# Mutational analysis of a nanobody against a Chloroflexota ester cyclase

The target was an ester cyclase from Chloroflexota, possibly a single domain of the protein. The site was a largely hydrophobic surface formed by helices, strands and loops.

Target sequence: MRRGDFNKKNVDALGDFLAEDIVDHNPPPNVEPGIAGIKVMFREFFAAFPDMSVQVDDLIAEGDKVVMRVTTTGTHQGDFMGIAATGKKVSFGEIHILRIADGKMAEHWGVEDQMGMMQQLGVIPS

Starting nanobody (VHH, 121 residues): QVQLVESGGGLVQAGGSLRLSCTASGYFFLFSRLAWYRQAPGKERELVAAIKYSGTTNYADSVKGRFTISRDNTKNTVSLQMDSLKPEDTAVYYCNARLPVWSPGSAYEFWGQGTQVTVSS

Co-folded model of the target and the binder:
């Protein structure tokens, strides 16, 4: 079973929740804007962490904005940003702000505890 | 904080009708999908009907033609009109709402407390 086929099916369904003109204010490097770039980003993450799980720890809504504080967990089982699979488990926090229009995500701002993740992978010192 | 409150359950004779209502205490336009689920004693919770923000509906085969889901944006409500009720429809009915999250294959779900529907023969 190829890892990409399973993750592709989940990522393709994400388009049902993204506005056609979505703006991501914090895109990863080297992806095209909009839905296509967001799908590439998630495909690459799922390929590296096929057991990825997201737990919503907090949800705050005001006006047309939703803020989610989440904990993401996974096991590093594929290439990620040039780092070969380490087999190590990660657990790190993220905060995402979404503007919602017509039941779809229209804008995104996000930050992740990237230093904590890299320390857990053993790529930088704790 | 979003809360979902169901009403309209009760006891009805077979062939009768009930209308369930679910009111959301938050912003209704945030939800991509509203739904009704049901659970009979000793059985798994099952989807009965869903309505997307677009107005697209989906029904379980067992209720098609008898049940109608609708949403009223001015009252922040979702309703389930249940006609031609059968004893097999006896269950606790739950209101469900989905909010998109920044993760594929995931949605944040809100559940109501449930309302009992009992259909006597």

Numbering runs sequentially along each chain and follows no antibody scheme. All structures and effects on binding were computed, not measured. Each variant was built from and compared with the parent, the best design up to that point. Mutations always refer to the binder.

## 1. Y53S+P104E+Y108V

Given Y53S+P104E+Y108V, the variant was expected to bind more weakly than the parent. In the parent, Y53 (CDR2) lay against target D102 and G103. In CDR3, P104 met target F42 and F46, and Y108 met target V56 and L59. Glutamate may suit those phenylalanines poorly, but no reliable pose emerged to show this.

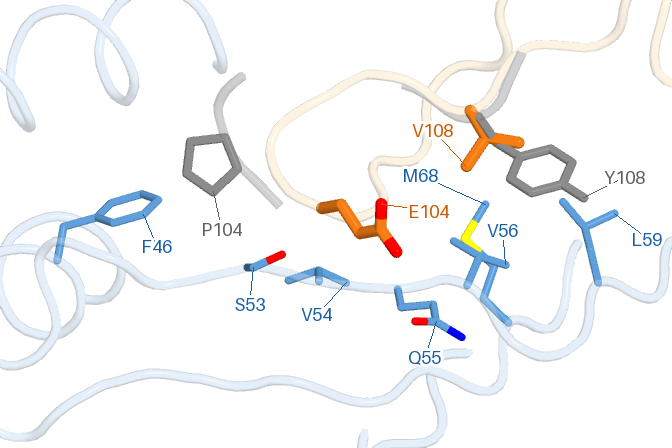
P104E and Y108V, overlaid on the parent's pose near target F46, V56 and L59, with old side chains gray, new ones orange and target residues blue. Throughout, dashed lines are the polar contacts of just the one model drawn; the text goes by what most predictions agree on, which may be fewer bonds.

## 2. P100Y

It would seem that P100Y lowered predicted affinity. This CDR3 proline had rested on target F17 and M105, and the variant could not be placed with confidence. Tyrosine may have been too bulky, or the loop may have needed proline's rigidity.

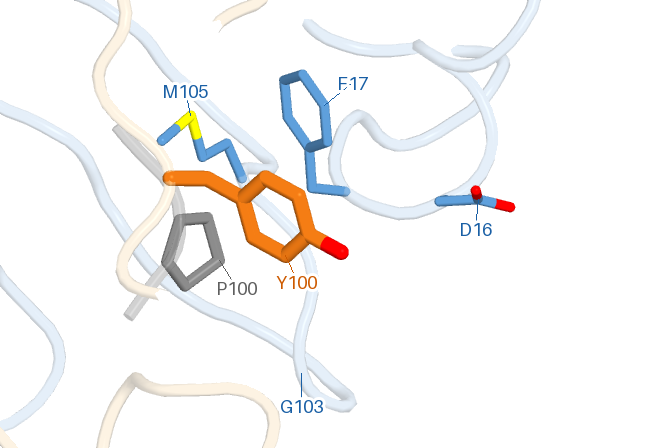
P100Y with target D16, F17 and M105.

## 3. Y108V

Consider Y108V: predicted affinity was about that of the parent, which was retained. Valine still reached target V56 but lost L59. The aromatic ring thus appeared dispensable, suggesting that Y108V alone did not explain variant 1.

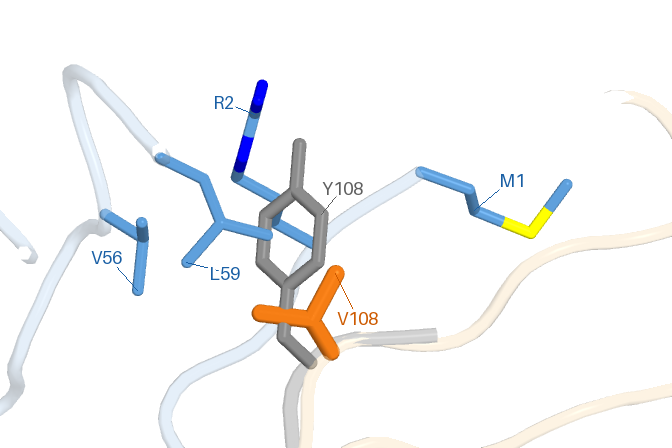
Y108V with target V56 and L59.

## 4. P100V+W102Y+G105F

Given P100V+W102Y+G105F, binding was expected to fall far short of the parent's, and the pose was uncertain. W102 in CDR3 had filled a pocket including target I38, M41, F42, H96 and L98, and had hydrogen-bonded to target H108. G105 had only grazed target N10. Tyrosine may fill the pocket less well, although the other mutations could also have contributed.

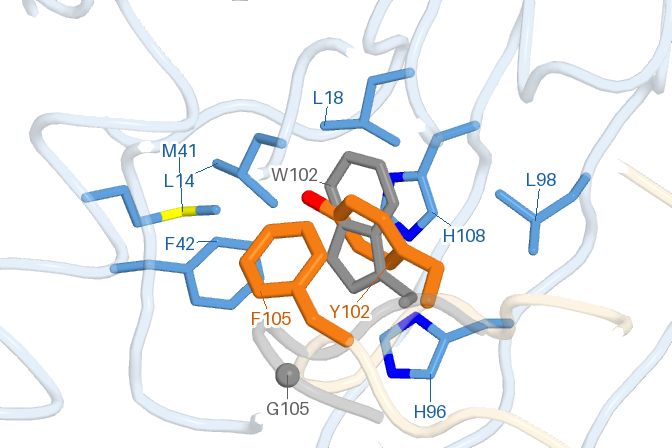
W102Y and G105F with target M41, F42, H96, L98 and H108.

## 5. F31W+Y53T+Y108R

F31W+Y53T+Y108R appeared to leave predicted affinity much lower, with no dependable binding geometry. F31 in CDR1 had merely brushed target G103. Threonine removed the ring beside target D102, and arginine put a charge where Y108 had met aliphatic side chains. Their effects could not be separated.

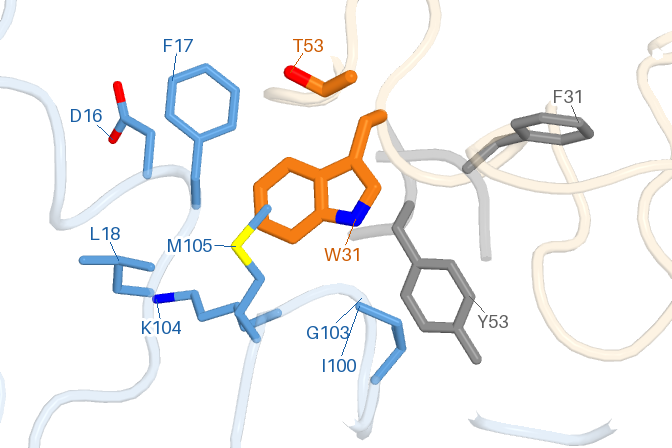
F31W and Y53T with target F17, I100, G103 and K104.

## 6. Y27D+L99N+P104K

With Y27D+L99N+P104K, predicted affinity was lowered and the binder's placement was unresolved. Y27 in CDR1 had skimmed target E62 and G63, so aspartate risked repulsion. L99 in CDR3 had covered target L59 and V66, and P104 the two phenylalanines. Polar replacements plausibly weakened both hydrophobic contacts.

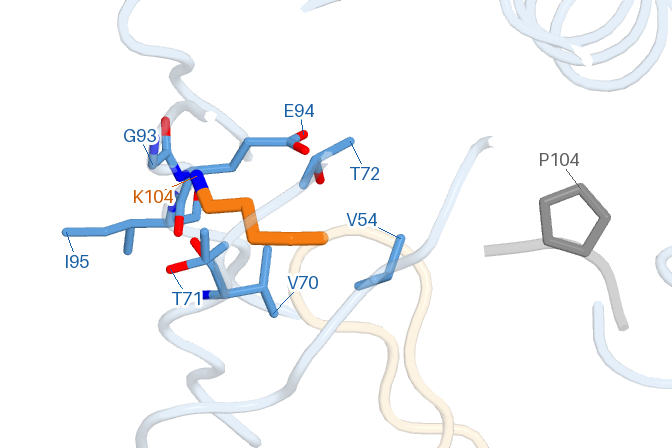
P104K, overlaid on the parent's pose, with target V54, V70 and E94.

## 7. Y27F+P104G

Given Y27F+P104G, the variant was expected to bind far more weakly, and no convincing pose was found. Y27F removed only a hydroxyl at a marginal contact. P104G removed both a backbone constraint and the ring against target F42 and F46, making it the likelier, though unproven, cause.

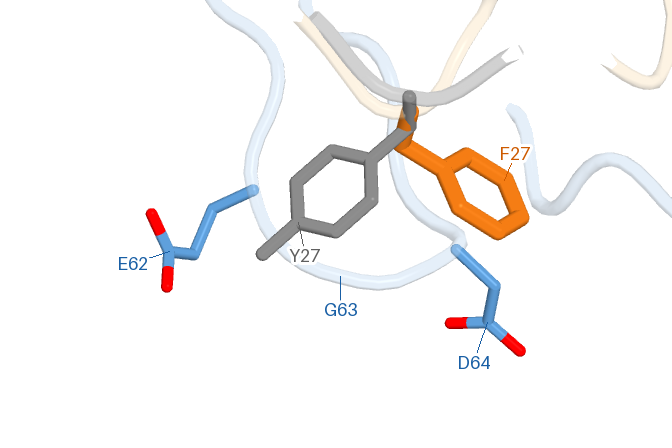
Y27F, overlaid on the parent's pose, with target E62, G63 and D64.

## 8. S103G

It would seem that S103G raised predicted affinity, and this variant became the parent. The CDR3 serine had contacted target V54, whereas glycine only lightly touched target F6, L14 and F42. Binder P104 gained target F6, while W102 lost target D24. Glycine may have let the loop settle more comfortably against this nonpolar surface.

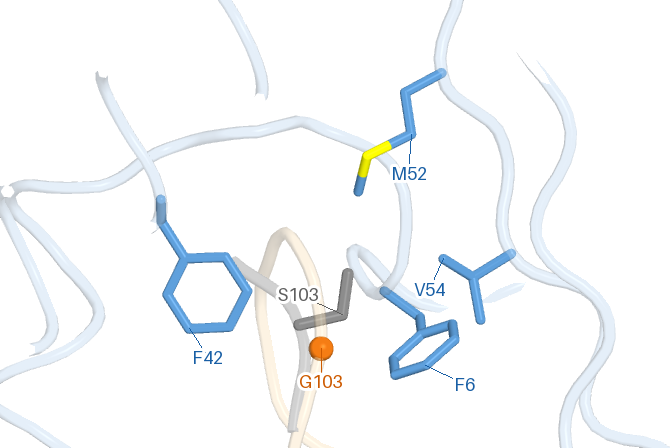
S103G with target F6, F42 and V54.

## 9. F29V+S106G

Consider F29V+S106G: predicted affinity rose, and both mutations were carried forward. In CDR1, F29 had leaned on target G63, but valine made no stable contact. In CDR3, position 106 exchanged faint contacts with target D5, F6 and F17 for equally faint ones with L14, F17 and M105. Binder E109 also approached the like-charged target D5. These contacts did not explain the gain.

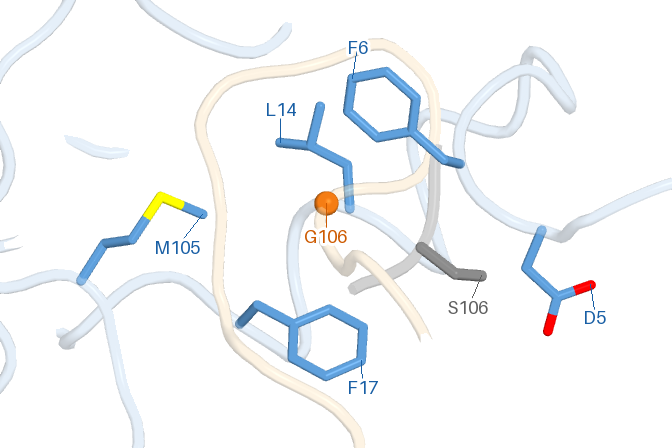
S106G with target D5, F6, L14, F17 and M105.

## 10. R98Y+W102I+P104Y

Given R98Y+W102I+P104Y, binding was expected to be much weaker, and the complex could not be modelled reliably. R98 in CDR3 had been peripheral, near target D5. Isoleucine could neither match the bulk of W102 nor hydrogen-bond to target H108. Tyrosine may also have crowded the space P104 now occupied against target F6, N7, K9, F46 and V54.

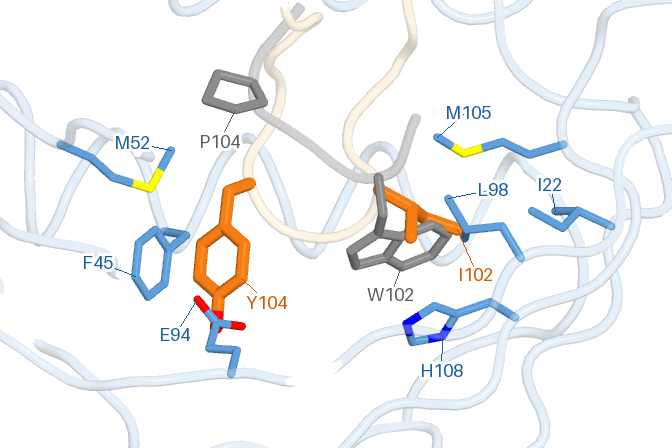
W102I and P104Y with target F45, L98, M105 and H108.

## 11. Y27W+F31W+P100R

Y27W+F31W+P100R seemed to leave predicted affinity far lower. Y27 had by now formed hydrogen bonds to the backbone of target L59, I60 and A61; tryptophan lost these and lay against A61 and V66. W31 made no lasting contact, and R100 kept target F17 but not K104. The pose shifted and binder L99 left target V66, suggesting that the larger side chains fitted poorly together.

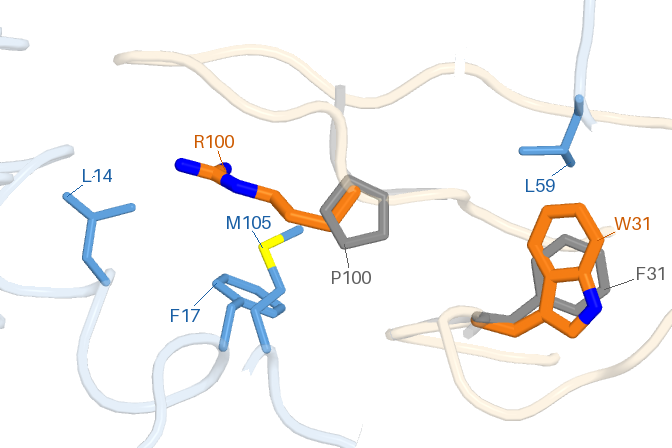
P100R and F31W near target L14, F17 and M105, with the parent laid onto the new pose.

## 12. V101T+P104S

With V101T+P104S, predicted affinity dropped sharply. Position 101 in CDR3 kept target M68 but lost F6. S104 traded the proline's broad packing for a hydrogen bond to the backbone of target F6, while binder G105 lost its backbone bond to that residue. Hydroxyl groups were probably poor substitutes for nonpolar surface here.

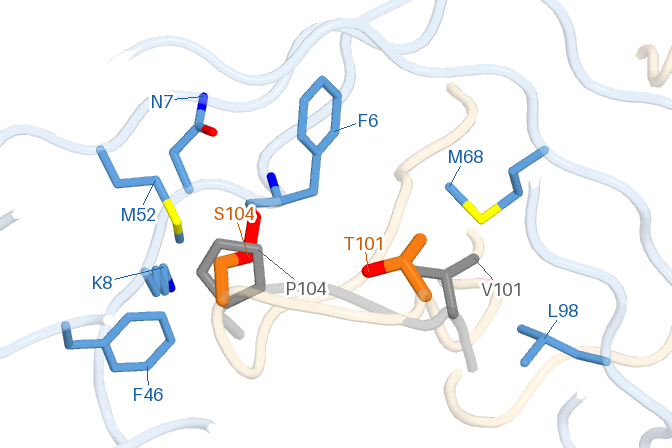
P104S and V101T with target F6, F46 and M68.

## 13. P104S+G105F

Given P104S+G105F, the variant was expected to fall well below the parent. S104 retained only target V54. F105 reached target N10, L14 and F46 but lacked the glycine's backbone bond to F6. The pose moved, and a new salt bridge between binder K52 and target D16 apparently did not compensate.

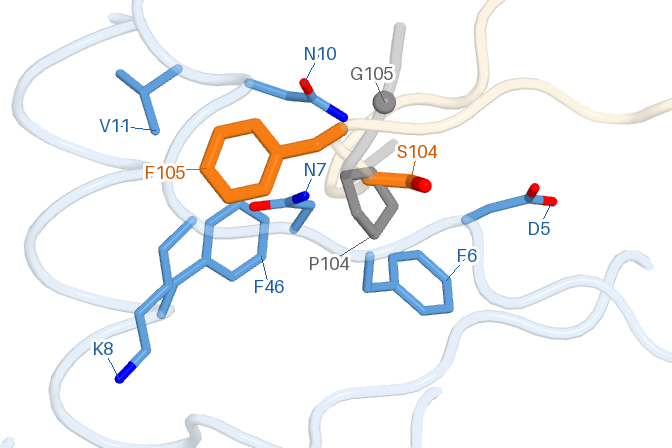
G105F and P104S with target F6, N10 and F46.

## 14. V101T+G103D

It would seem that V101T+G103D reduced predicted affinity. T101 again lost target F6, and binder P104 lost target N7 and K9 while gaining F42. D103 came only loosely near target R2, R3 and F42, so its charge may have lacked a firm partner.

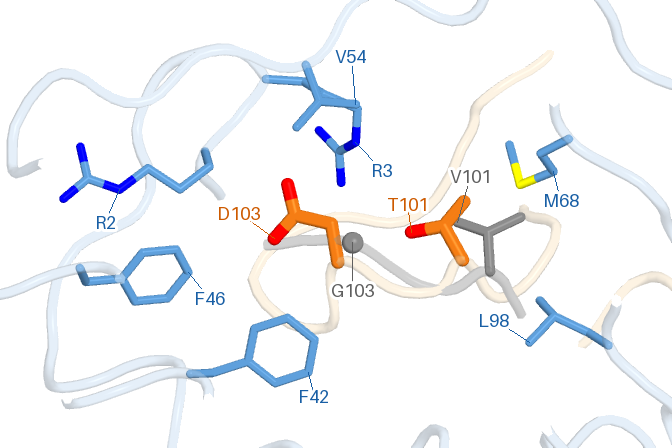
V101T and G103D with target R2, R3, F42 and M68.

## 15. S32N+R98L+G105V

Consider S32N+R98L+G105V: predicted affinity increased, and all three mutations entered the parent. N32 in CDR1 kept the serine's contact with target F17 and added hydrogen bonds to the backbone of target D16 and G103. Binder L98 also met target F17, which P100 left for target I100. V105 exchanged the backbone bond for packing against target F6 and K8. Backbone recognition and added hydrophobic contact may both have helped, but no mutation was tested alone.

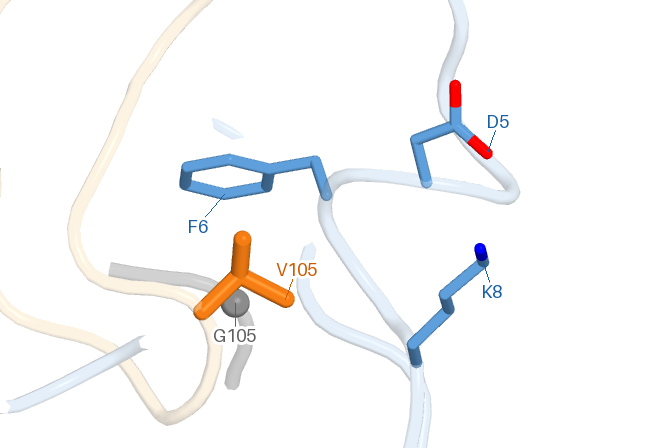
G105V with target D5, F6 and K8.

## 16. Y53K+L99F+A107V

Given Y53K+L99F+A107V, binding was expected to be far weaker. K53 kept target D102 but lost G103. F99 still met target L59 and V66, and CDR3 position 107 still met target F17. However, binder N32 lost its bond to target D16, L30 lost target D64, and Y108 lost target L59. The added bulk may have displaced these neighbors.

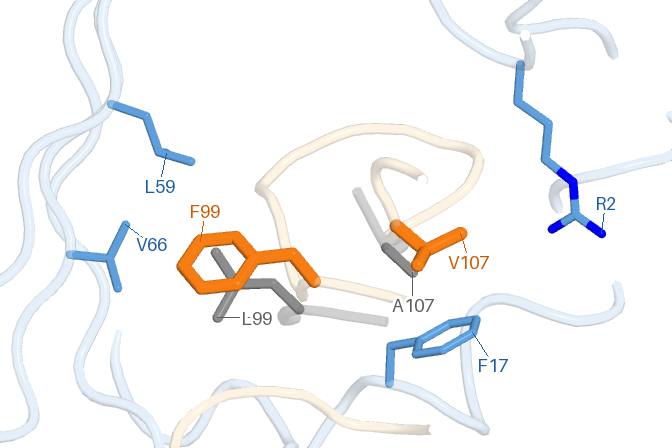
L99F and A107V with target F17, L59 and V66.

## 17. Y108H

Y108H appeared to leave predicted affinity essentially where it was, and the parent was kept. Tyrosine had spanned target M1, V56 and L59, whereas histidine touched only L59. As with valine, a smaller footprint here seemed to cost little.

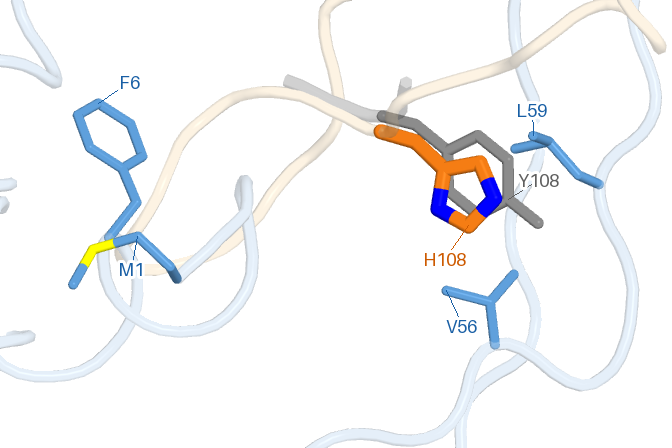
Y108H with target M1, V56 and L59.

## 18. Y53T+W102S+G103V

With Y53T+W102S+G103V, predicted affinity was greatly lowered. T53 retained only target D102. S102 gave up the tryptophan's pocket contacts and touched only target M105. V103 reached target V54, M68, V70 and H96, but probably could not make up for the missing indole.

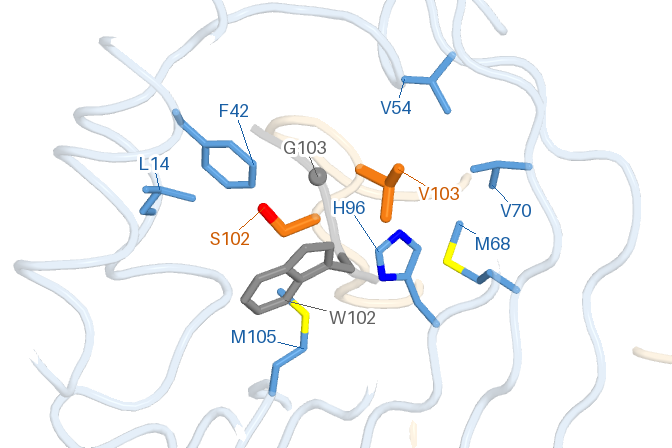
W102S and G103V with target F42, M68, H96 and M105.

## Final design and target preferences

The best design was variant 15, carrying F29V+S32N+R98L+S103G+G105V+S106G. It had a confidently modelled interface and was predicted to bind far better than the starting nanobody.

Final sequence: QVQLVESGGGLVQAGGSLRLSCTASGYFVLFNRLAWYRQAPGKERELVAAIKYSGTTNYADSVKGRFTISRDNTKNTVSLQMDSLKPEDTAVYYCNALLPVWGPVGAYEFWGQGTQVTVSS

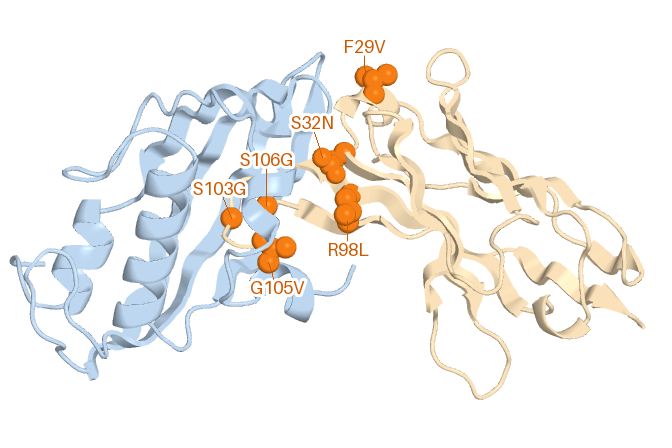
The final complex, with the target pale blue, the binder pale orange and side chains that differ from the start as orange spheres.

The predictions favored a hydrophobic CDR3 centered on W102, in the pocket of target I38, M41, F42, H96, L98 and H108, and on P104 against target F42 and F46. Every variant replacing either fared worse, although each carried other mutations. Glycine at binder position 103 was the only gain traced to a single mutation, and P100Y the only such loss.

Around this core, the favored design used modest nonpolar side chains: binder L98 and A107 on target F17, L99 on target L59 and V66, P100 on target I100, and V101 and V105 on target F6. At the edges, binder Y27 and N32 hydrogen-bonded to the target backbone, and Y53 covered target D102 and G103. Position 108 tolerated valine or histidine.

With the caveat that most mutations were tested in groups, the predictions argued against shrinking W102, replacing either CDR3 proline, making L99 or V101 polar, or placing phenylalanine at binder position 99 or 105.